Client: An arginine on a helix of Thermus ParB, a chromosome partitioning protein, faces a glutamate of my nanobody.

Target: MRRVGEAYEVVAGERRLRAAAMAGLKEVPARVLELSDKEARLLALVENLQREDLNPYEETLGALALLSEDLGRSVEEVVGLLRKMKNAKEGRVRDNVVPTAEARRVEELFKALGRMSWESFVQHRPPLLFLPEDLKAALEEGAIPYTAALELKKVKDASLRKVLLEEVKAGLSLRELKARVGGVLRKEKAPRPWPKEVAAKLARLDLEALPPERRARVEELLAELERVLGK

Starting nanobody: EVQLVESGGGLVQAGGSLRLSCAASGSISSFLEVGWYRQAPGKQRVVVASILGRRFPLYSNSVKGRFTISRDNAKNTVYLQMNSLKPEDTAVYYCWLYGYSGQDYWGQGTQVTVSS

Modelled complex:
Amino acid sequence: MRRVGEAYEVVAGERRLRAAAMAGLKEVPARVLELSDKEARLLALVENLQREDLNPYEETLGALALLSEDLGRSVEEVVGLLRKMKNAKEGRVRDNVVPTAEARRVEELFKALGRMSWESFVQHRPPLLFLPEDLKAALEEGAIPYTAALELKKVKDASLRKVLLEEVKAGLSLRELKARVGGVLRKEKAPRPWPKEVAAKLARLDLEALPPERRARVEELLAELERVLGK
Amino acid sequence: EVQLVESGGGLVQAGGSLRLSCAASGSISSFLEVGWYRQAPGKQRVVVASILGRRFPLYSNSVKGRFTISRDNAKNTVYLQMNSLKPEDTAVYYCWLYGYSGQDYWGQGTQVTVSS
Repeated sequence: MRRVGEAYEVVAGERRLRAAAMAGLKEVPARVLELSDKEARLLALVENLQREDLNPYEETLGALALLSEDLGRSVEEVVGLLRKMKNAKEGRVRDNVVPTAEARRVEELFKALGRMSWESFVQHRPPLLFLPEDLKAALEEGAIPYTAALELKKVKDASLRKVLLEEVKAGLSLRELKARVGGVLRKEKAPRPWPKEVAAKLARLDLEALPPERRARVEELLAELERVLGK
Repeated sequence: EVQLVESGGGLVQAGGSLRLSCAASGSISSFLEVGWYRQAPGKQRVVVASILGRRFPLYSNSVKGRFTISRDNAKNTVYLQMNSLKPEDTAVYYCWLYGYSGQDYWGQGTQVTVSS
């Protein structure tokens, strides 16, 4: 009940801001009882997000749909905004890359909802949107936790994913699942250095730190590579 | 592109029921949200009910408890069960799909008329 009231106050504030922008034409009283389609939808989304029986997938969709409607952006754009906000906070990009008004609005909405921080949300929740149907169904049934669903998503072979899914339902721990998935991913990828991966290793290479025999071999191979590339 | 075809509209007495169907020409399981809007004569189109994701239903207050939205992903169909119909439910009802990138698709609408 209180959480719904707080989110309604945020929605009403959004309406007043838009009305004030339009009021270069006409003042709009704060007590107008008629709701626009947007405001009615925002309230419906807030009411559903306060339900105690939401699974994490439903919570994620609801939060993103609320932000999408409130900001007038697609869910894809909202996820992009959240990533920019997190990168700016962690110092990976400058703070001025993030639209300040939208960032403040995101923070206000997550605070008013009170379910989790926007930082925790952006770290863990958006990947749930793109789960294969078998994993979505299991998560919606409450048969697996969302952390297991995210791990199983890594397995592209649907038959093998189904086997692992049934083991998780039967009590396979997240740690055991991660080990099983790690083994599967190694088999699916033949370990072969890609030119980019090898180039990254070369960029970090300190020849003087290598044992002499390895250094000599690396220098020999580099010279041969230069010859082949026409240096 | 997805095409949407509504059916099940018609004339019904107050207190009666109708079931609307919306058949999609493609998969509905990849859309963020599916649902129904309605437009009464002289009014703007407004949301009636929708499903966010697989089973997160949203209802307008005017239909809560009377209408039930459902979906069948295997048939690519969205349903609206309308019970205890009132004359104010008279409108053209539109099927709607909404995607993650902000694209939406609308049906042509089906008329529902509730007589007193």

What surrounds that pair?

Consultant: All structures and binding effects here are predictions from modelled interfaces, not measurements. Numbering is sequential along each chain, without an antibody scheme. Target Arg41 forms a salt bridge with binder Glu33, near a helical surface of leucines and alanines flanked by glutamates. Each trial modifies the reference, the best design so far.

Client: What about p.Arg55His in CDR2 with p.Tyr100Lys in CDR3?

Consultant: The pair is predicted to impair binding severely, and no reliable pose emerges. Arg55 normally pairs with target Glu58, while Tyr100 rests on target Val75, Leu129 and Phe130. Losing either the charge or the ring could be responsible.

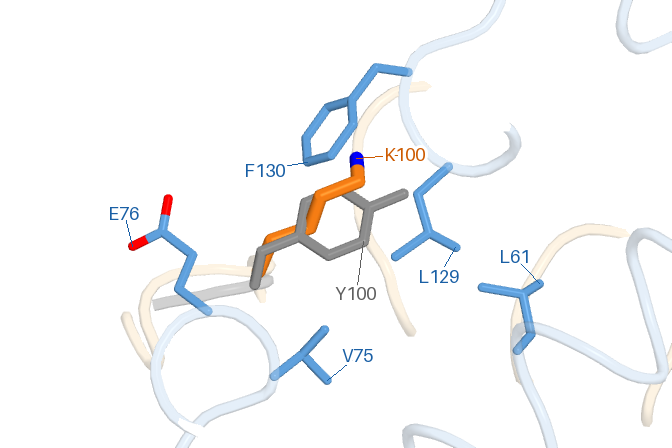
Position of p.Tyr100Lys near target Val75, Leu129 and Phe130, with the old side chain gray, the new orange and target residues blue. In every panel, a dashed line is a polar contact in that particular model; the description keeps to bonds found in a majority of the models.

Client: And p.Ser101Asn with p.Asp104Ser, both in CDR3?

Consultant: This design outperforms in silico and becomes the reference. Ser101's hydrogen bond to target Glu76 gives way to a glancing contact, and binder position 104 has no steady partner either way. The contacts don't explain the gain.

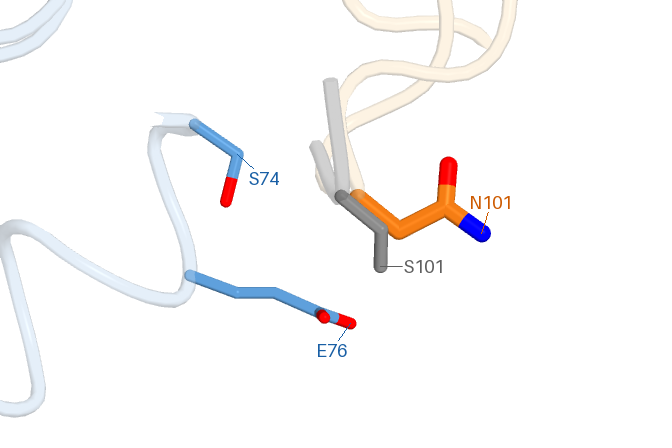
The p.Ser101Asn substitution beside target Ser74 and Glu76.

Client: How do p.Arg54Asn and p.Pro57Thr fare in CDR2?

Consultant: They are predicted to strengthen binding, and both carry forward. Arg54's salt bridges to target Glu133 and Glu140 are replaced by an Asn54 hydrogen bond to Glu140. Thr57, like the proline, only grazes target Asn48. Binder Leu32 and Phe56 gain packing, so the loop may sit better, though neither substitution can be credited alone.

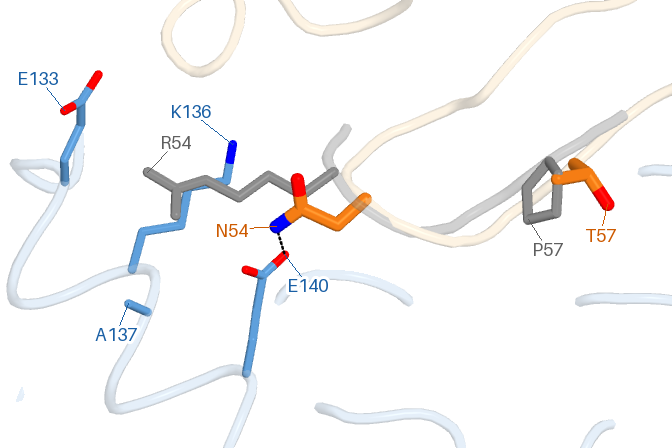
The p.Arg54Asn and p.Pro57Thr substitutions, with target Glu133, Lys136 and Glu140.

Client: What does p.Tyr98His do in CDR3?

Consultant: Predicted binding is essentially unchanged, so the reference stays. The tyrosine only brushes target Ser68 and Ser74, and histidine makes no lasting contact, suggesting a peripheral position.

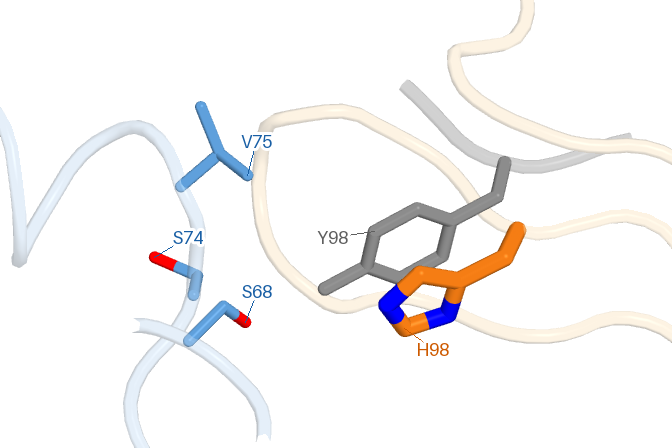
The p.Tyr98His substitution near target Ser68, Ser74 and Val75.

Client: Take p.Ser30His in CDR1 with p.Phe56Tyr in CDR2.

Consultant: That variant is much less likely to bind, by the model, and has no dependable pose. Ser30 has no steady contact to lose, but Phe56 nestles against target Leu45, Asn48, Leu49 and Gly62. An added hydroxyl may suit that largely nonpolar spot poorly.

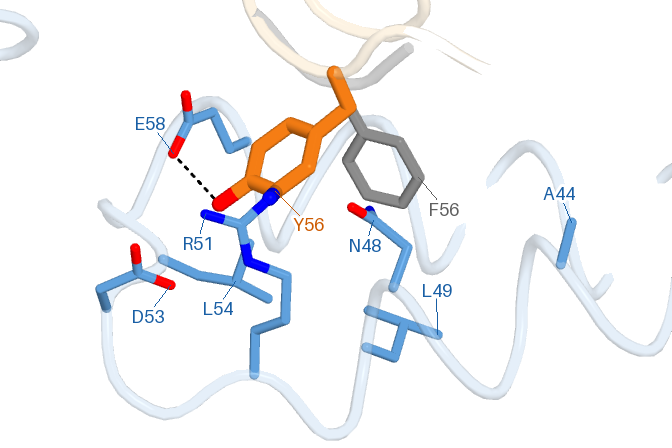
The p.Phe56Tyr substitution among target Asn48, Leu49 and Leu54.

Client: What of p.Glu33Lys in CDR1 with p.Tyr100Glu?

Consultant: Together they are predicted to destabilize the complex greatly, leaving its geometry uncertain. Lysine would put a positive charge opposite target Arg41, and glutamate would replace a ring on hydrophobic residues with a negative charge near target Glu76. Either could hurt.

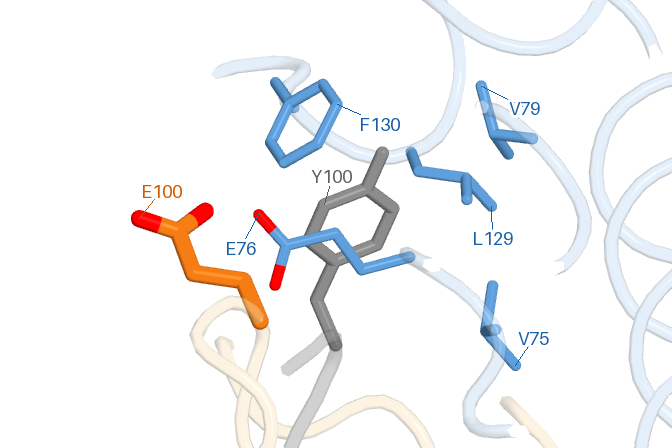
The p.Tyr100Glu variant laid onto the earlier pose, near target Val75, Glu76 and Leu129.

Client: Suppose p.Leu32Tyr in CDR1 accompanies p.Phe56Tyr.

Consultant: It underperforms badly in silico. The nanobody docks differently: Tyr32 keeps target Leu61 but leaves Val75 and hydrogen-bonds to Asn48, while Tyr56 moves onto target Glu47 and Asn48. Both Tyr56 variants fare poorly, casting suspicion on the hydroxyl without isolating it.

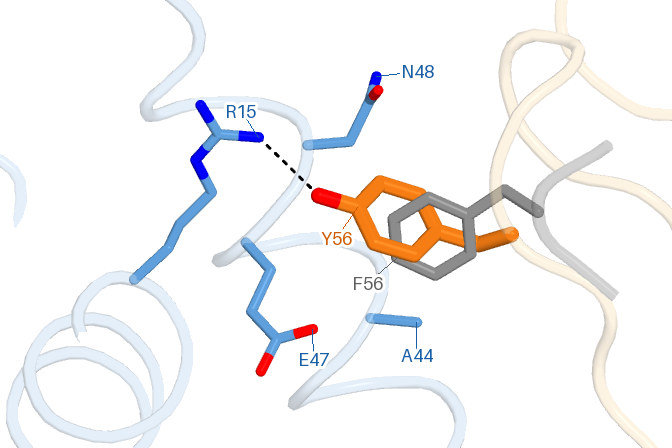
The p.Phe56Tyr substitution near target Glu47 and Asn48, with the old binder laid onto the new pose.

Client: And p.Phe56Leu with p.Gly102Tyr in CDR3?

Consultant: They perform about level with the reference in silico and aren't kept. Leu56 retains target Asn48 but trades Leu45, Leu49 and Gly62 for Leu54 and Glu58. Tyr102 reaches target Val75, Glu76 and Phe130, while binder Leu32 and Tyr100 lose Val75. Leucine may be adequate, or the new ring may offset a loss.

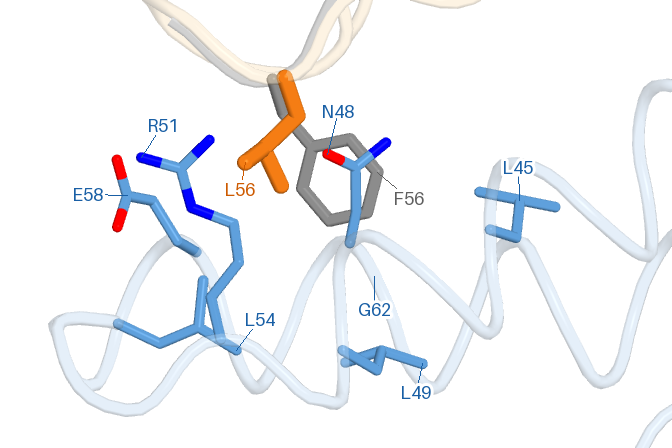
The p.Phe56Leu substitution among target Asn48, Leu54 and Glu58.

Client: How about p.Leu58Ile in CDR2 with p.Asn101Asp?

Consultant: Binding is predicted to weaken. Isoleucine, branching nearer the backbone, keeps target Leu45 but loses Ala44. Asp101 still only skims target Ser74 and Glu76, though its charge may repel the latter. Binder Tyr100 also loses some packing.

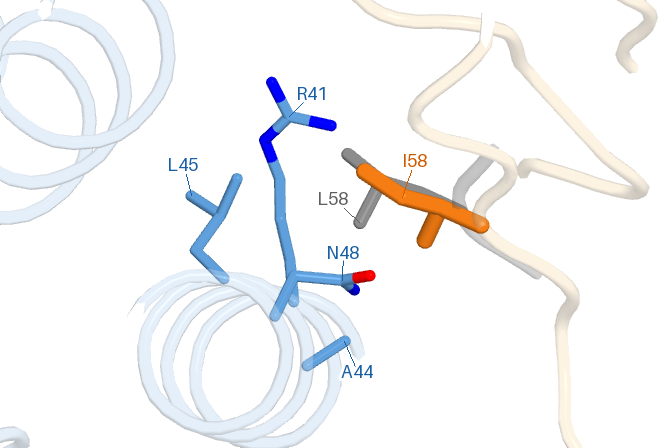
The p.Leu58Ile substitution beside target Ala44 and Leu45.

Client: What happens with p.Leu32Met and p.Phe56Thr?

Consultant: The variant underperforms by a wide margin in silico, with no trustworthy pose. Methionine could plausibly mimic leucine against target Leu61 and Val75, but small, polar threonine probably cannot fill Phe56's space.

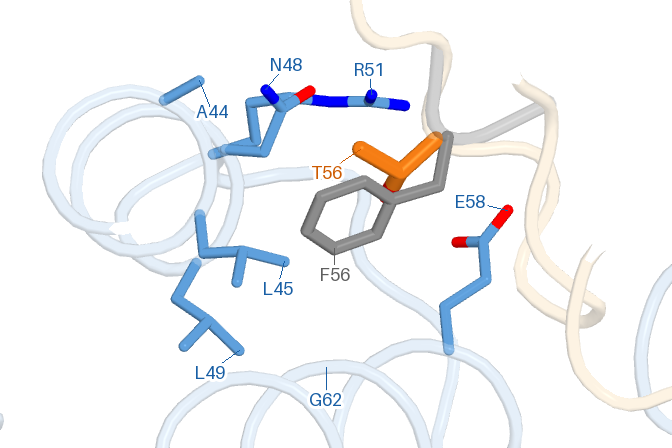
The p.Phe56Thr variant laid onto the earlier pose, among target Leu45, Asn48 and Leu49.

Client: Consider p.Leu52Val in CDR2 with p.Gly102Arg.

Consultant: These are predicted to weaken binding sharply. The shorter valine keeps target Leu61 but loses Ala65, while Arg102 lies along target Gly72 to Ser74, hydrogen-bonding to Gly72's backbone. The pose shifts and binder Leu32 loses its packing, which the new contacts apparently cannot repay.

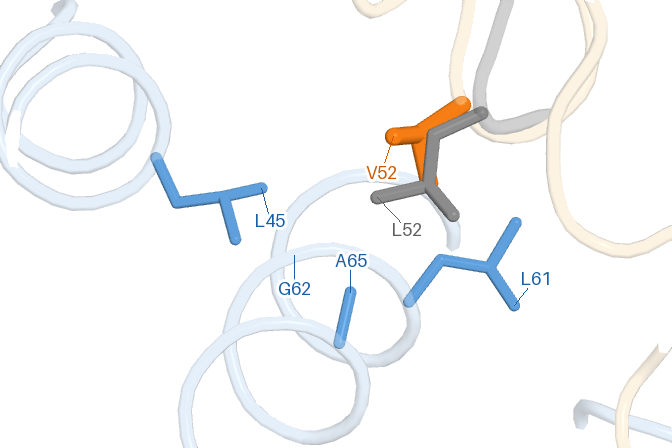
The p.Leu52Val substitution near target Leu61 and Ala65.

Client: And p.Leu32Phe?

Consultant: It is predicted to improve binding and becomes the reference. Phenylalanine keeps target Leu61 and Val75 and adds Leu64 and Ala65, apparently covering this hydrophobic patch more fully. Binder Asn54 and Tyr100 also gain backbone hydrogen bonds. The earlier Tyr32 and Met32 came with substitutions at binder position 56, so their own effects remain unknown.

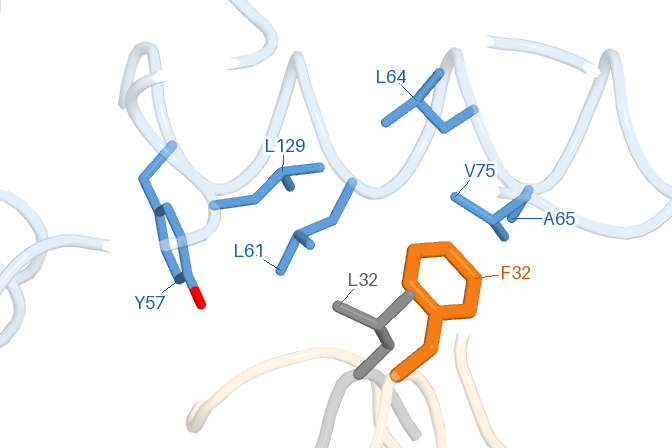
The p.Leu32Phe substitution among target Leu61, Leu64, Ala65 and Val75.

Client: What about p.Asn54His with p.Phe56Arg?

Consultant: By the model, this nanobody is far less likely to bind, and it cannot be placed reliably. Histidine may not reproduce Asn54's hydrogen bonds to target Glu140, and arginine would bring a charge among the target leucines around Phe56.

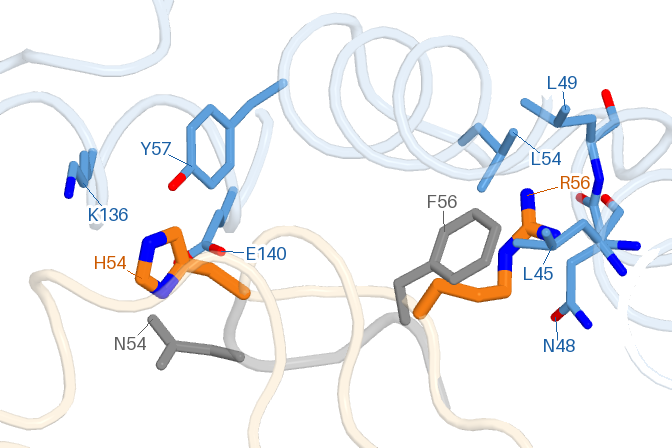
The p.Asn54His and p.Phe56Arg variant laid onto the earlier pose, near target Leu45, Leu49 and Glu140.

Client: How does p.Leu52Tyr do?

Consultant: It is predicted to destabilize the complex. Tyrosine keeps target Leu61 and Ala65, adds Leu45 and hydrogen-bonds to Glu69. Yet the pose shifts, and binder Asn54 loses its backbone bond to target Glu140. With the valine result, this suggests leucine's size fits best.

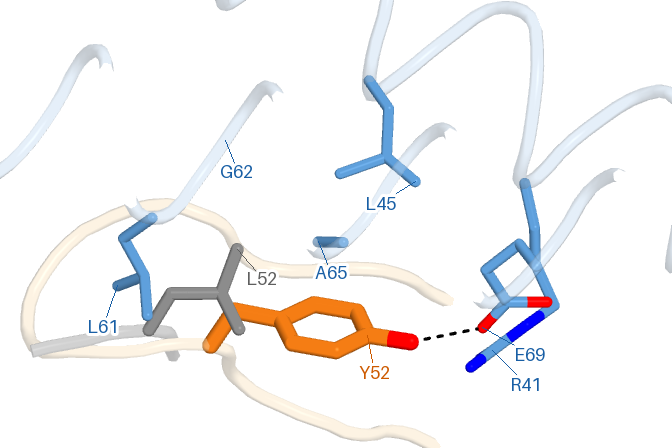
The p.Leu52Tyr substitution near target Leu45, Leu61, Ala65 and Glu69.

Client: And p.Leu58Asp with p.Tyr98Ser?

Consultant: They underperform in silico. Aspartate gives up packing on target Ala44 and Leu45 and only grazes Arg41 and Ala44, forming no salt bridge. Ser98 has no steady contact. Since the earlier Tyr98 replacement was neutral, the lost leucine is the likelier cause.

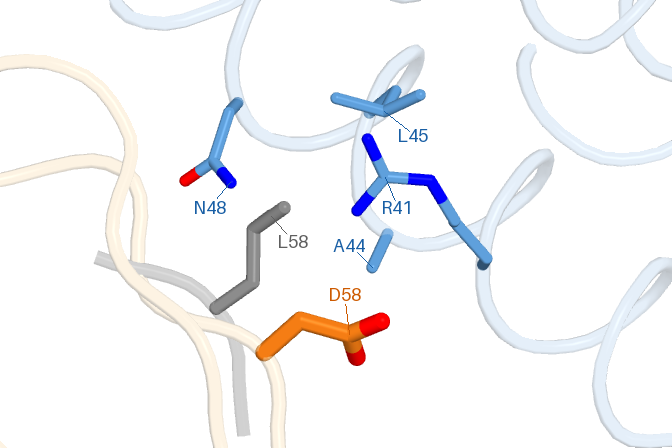
The p.Leu58Asp substitution near target Arg41, Ala44 and Leu45.

Client: Which design is best overall?

Consultant: The one carrying p.Leu32Phe, p.Arg54Asn, p.Pro57Thr, p.Ser101Asn and p.Asp104Ser. It far outperforms the start in silico, with a confidently predicted interface.

Final nanobody: EVQLVESGGGLVQAGGSLRLSCAASGSISSFFEVGWYRQAPGKQRVVVASILGNRFTLYSNSVKGRFTISRDNAKNTVYLQMNSLKPEDTAVYYCWLYGYNGQSYWGQGTQVTVSS

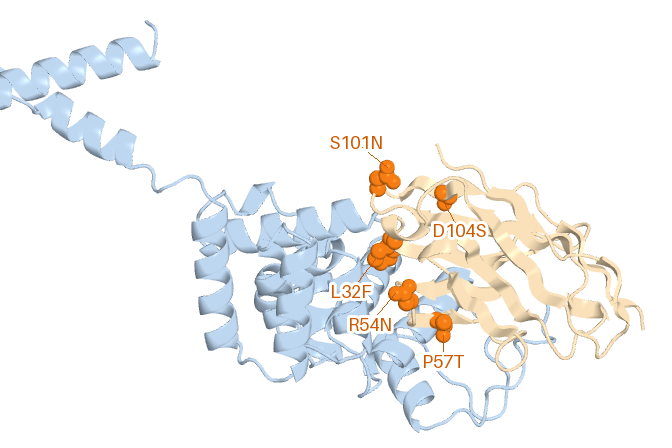
The final complex, target pale blue and binder pale orange, with side chains that differ from the start as orange spheres.

Client: So what does this target want?

Consultant: The predictions favor well-fitted hydrophobic side chains. Binder Phe32 covers target Leu61, Leu64, Ala65 and Val75, the clearest single gain. Binder Phe56 sits among the target's leucines, with leucine a possible alternative. Binder Leu52 and Leu58 cover target Leu61 and Ala65, and Ala44 and Leu45, respectively. Binder Tyr100 lies on target Val75 and Leu129, its backbone bonding to Val75 and Glu76.

Around these, the favored design pairs binder Glu33 with target Arg41, binder Arg55 with target Glu58, and binder Asn54 with target Glu140. Although much of the evidence comes from paired substitutions, the predictions argue against polar or charged residues at binder position 56, charges at 58 or 100, reversing the charge at 33, and resizing 52. Extra contacts that displace the pose are not expected to help.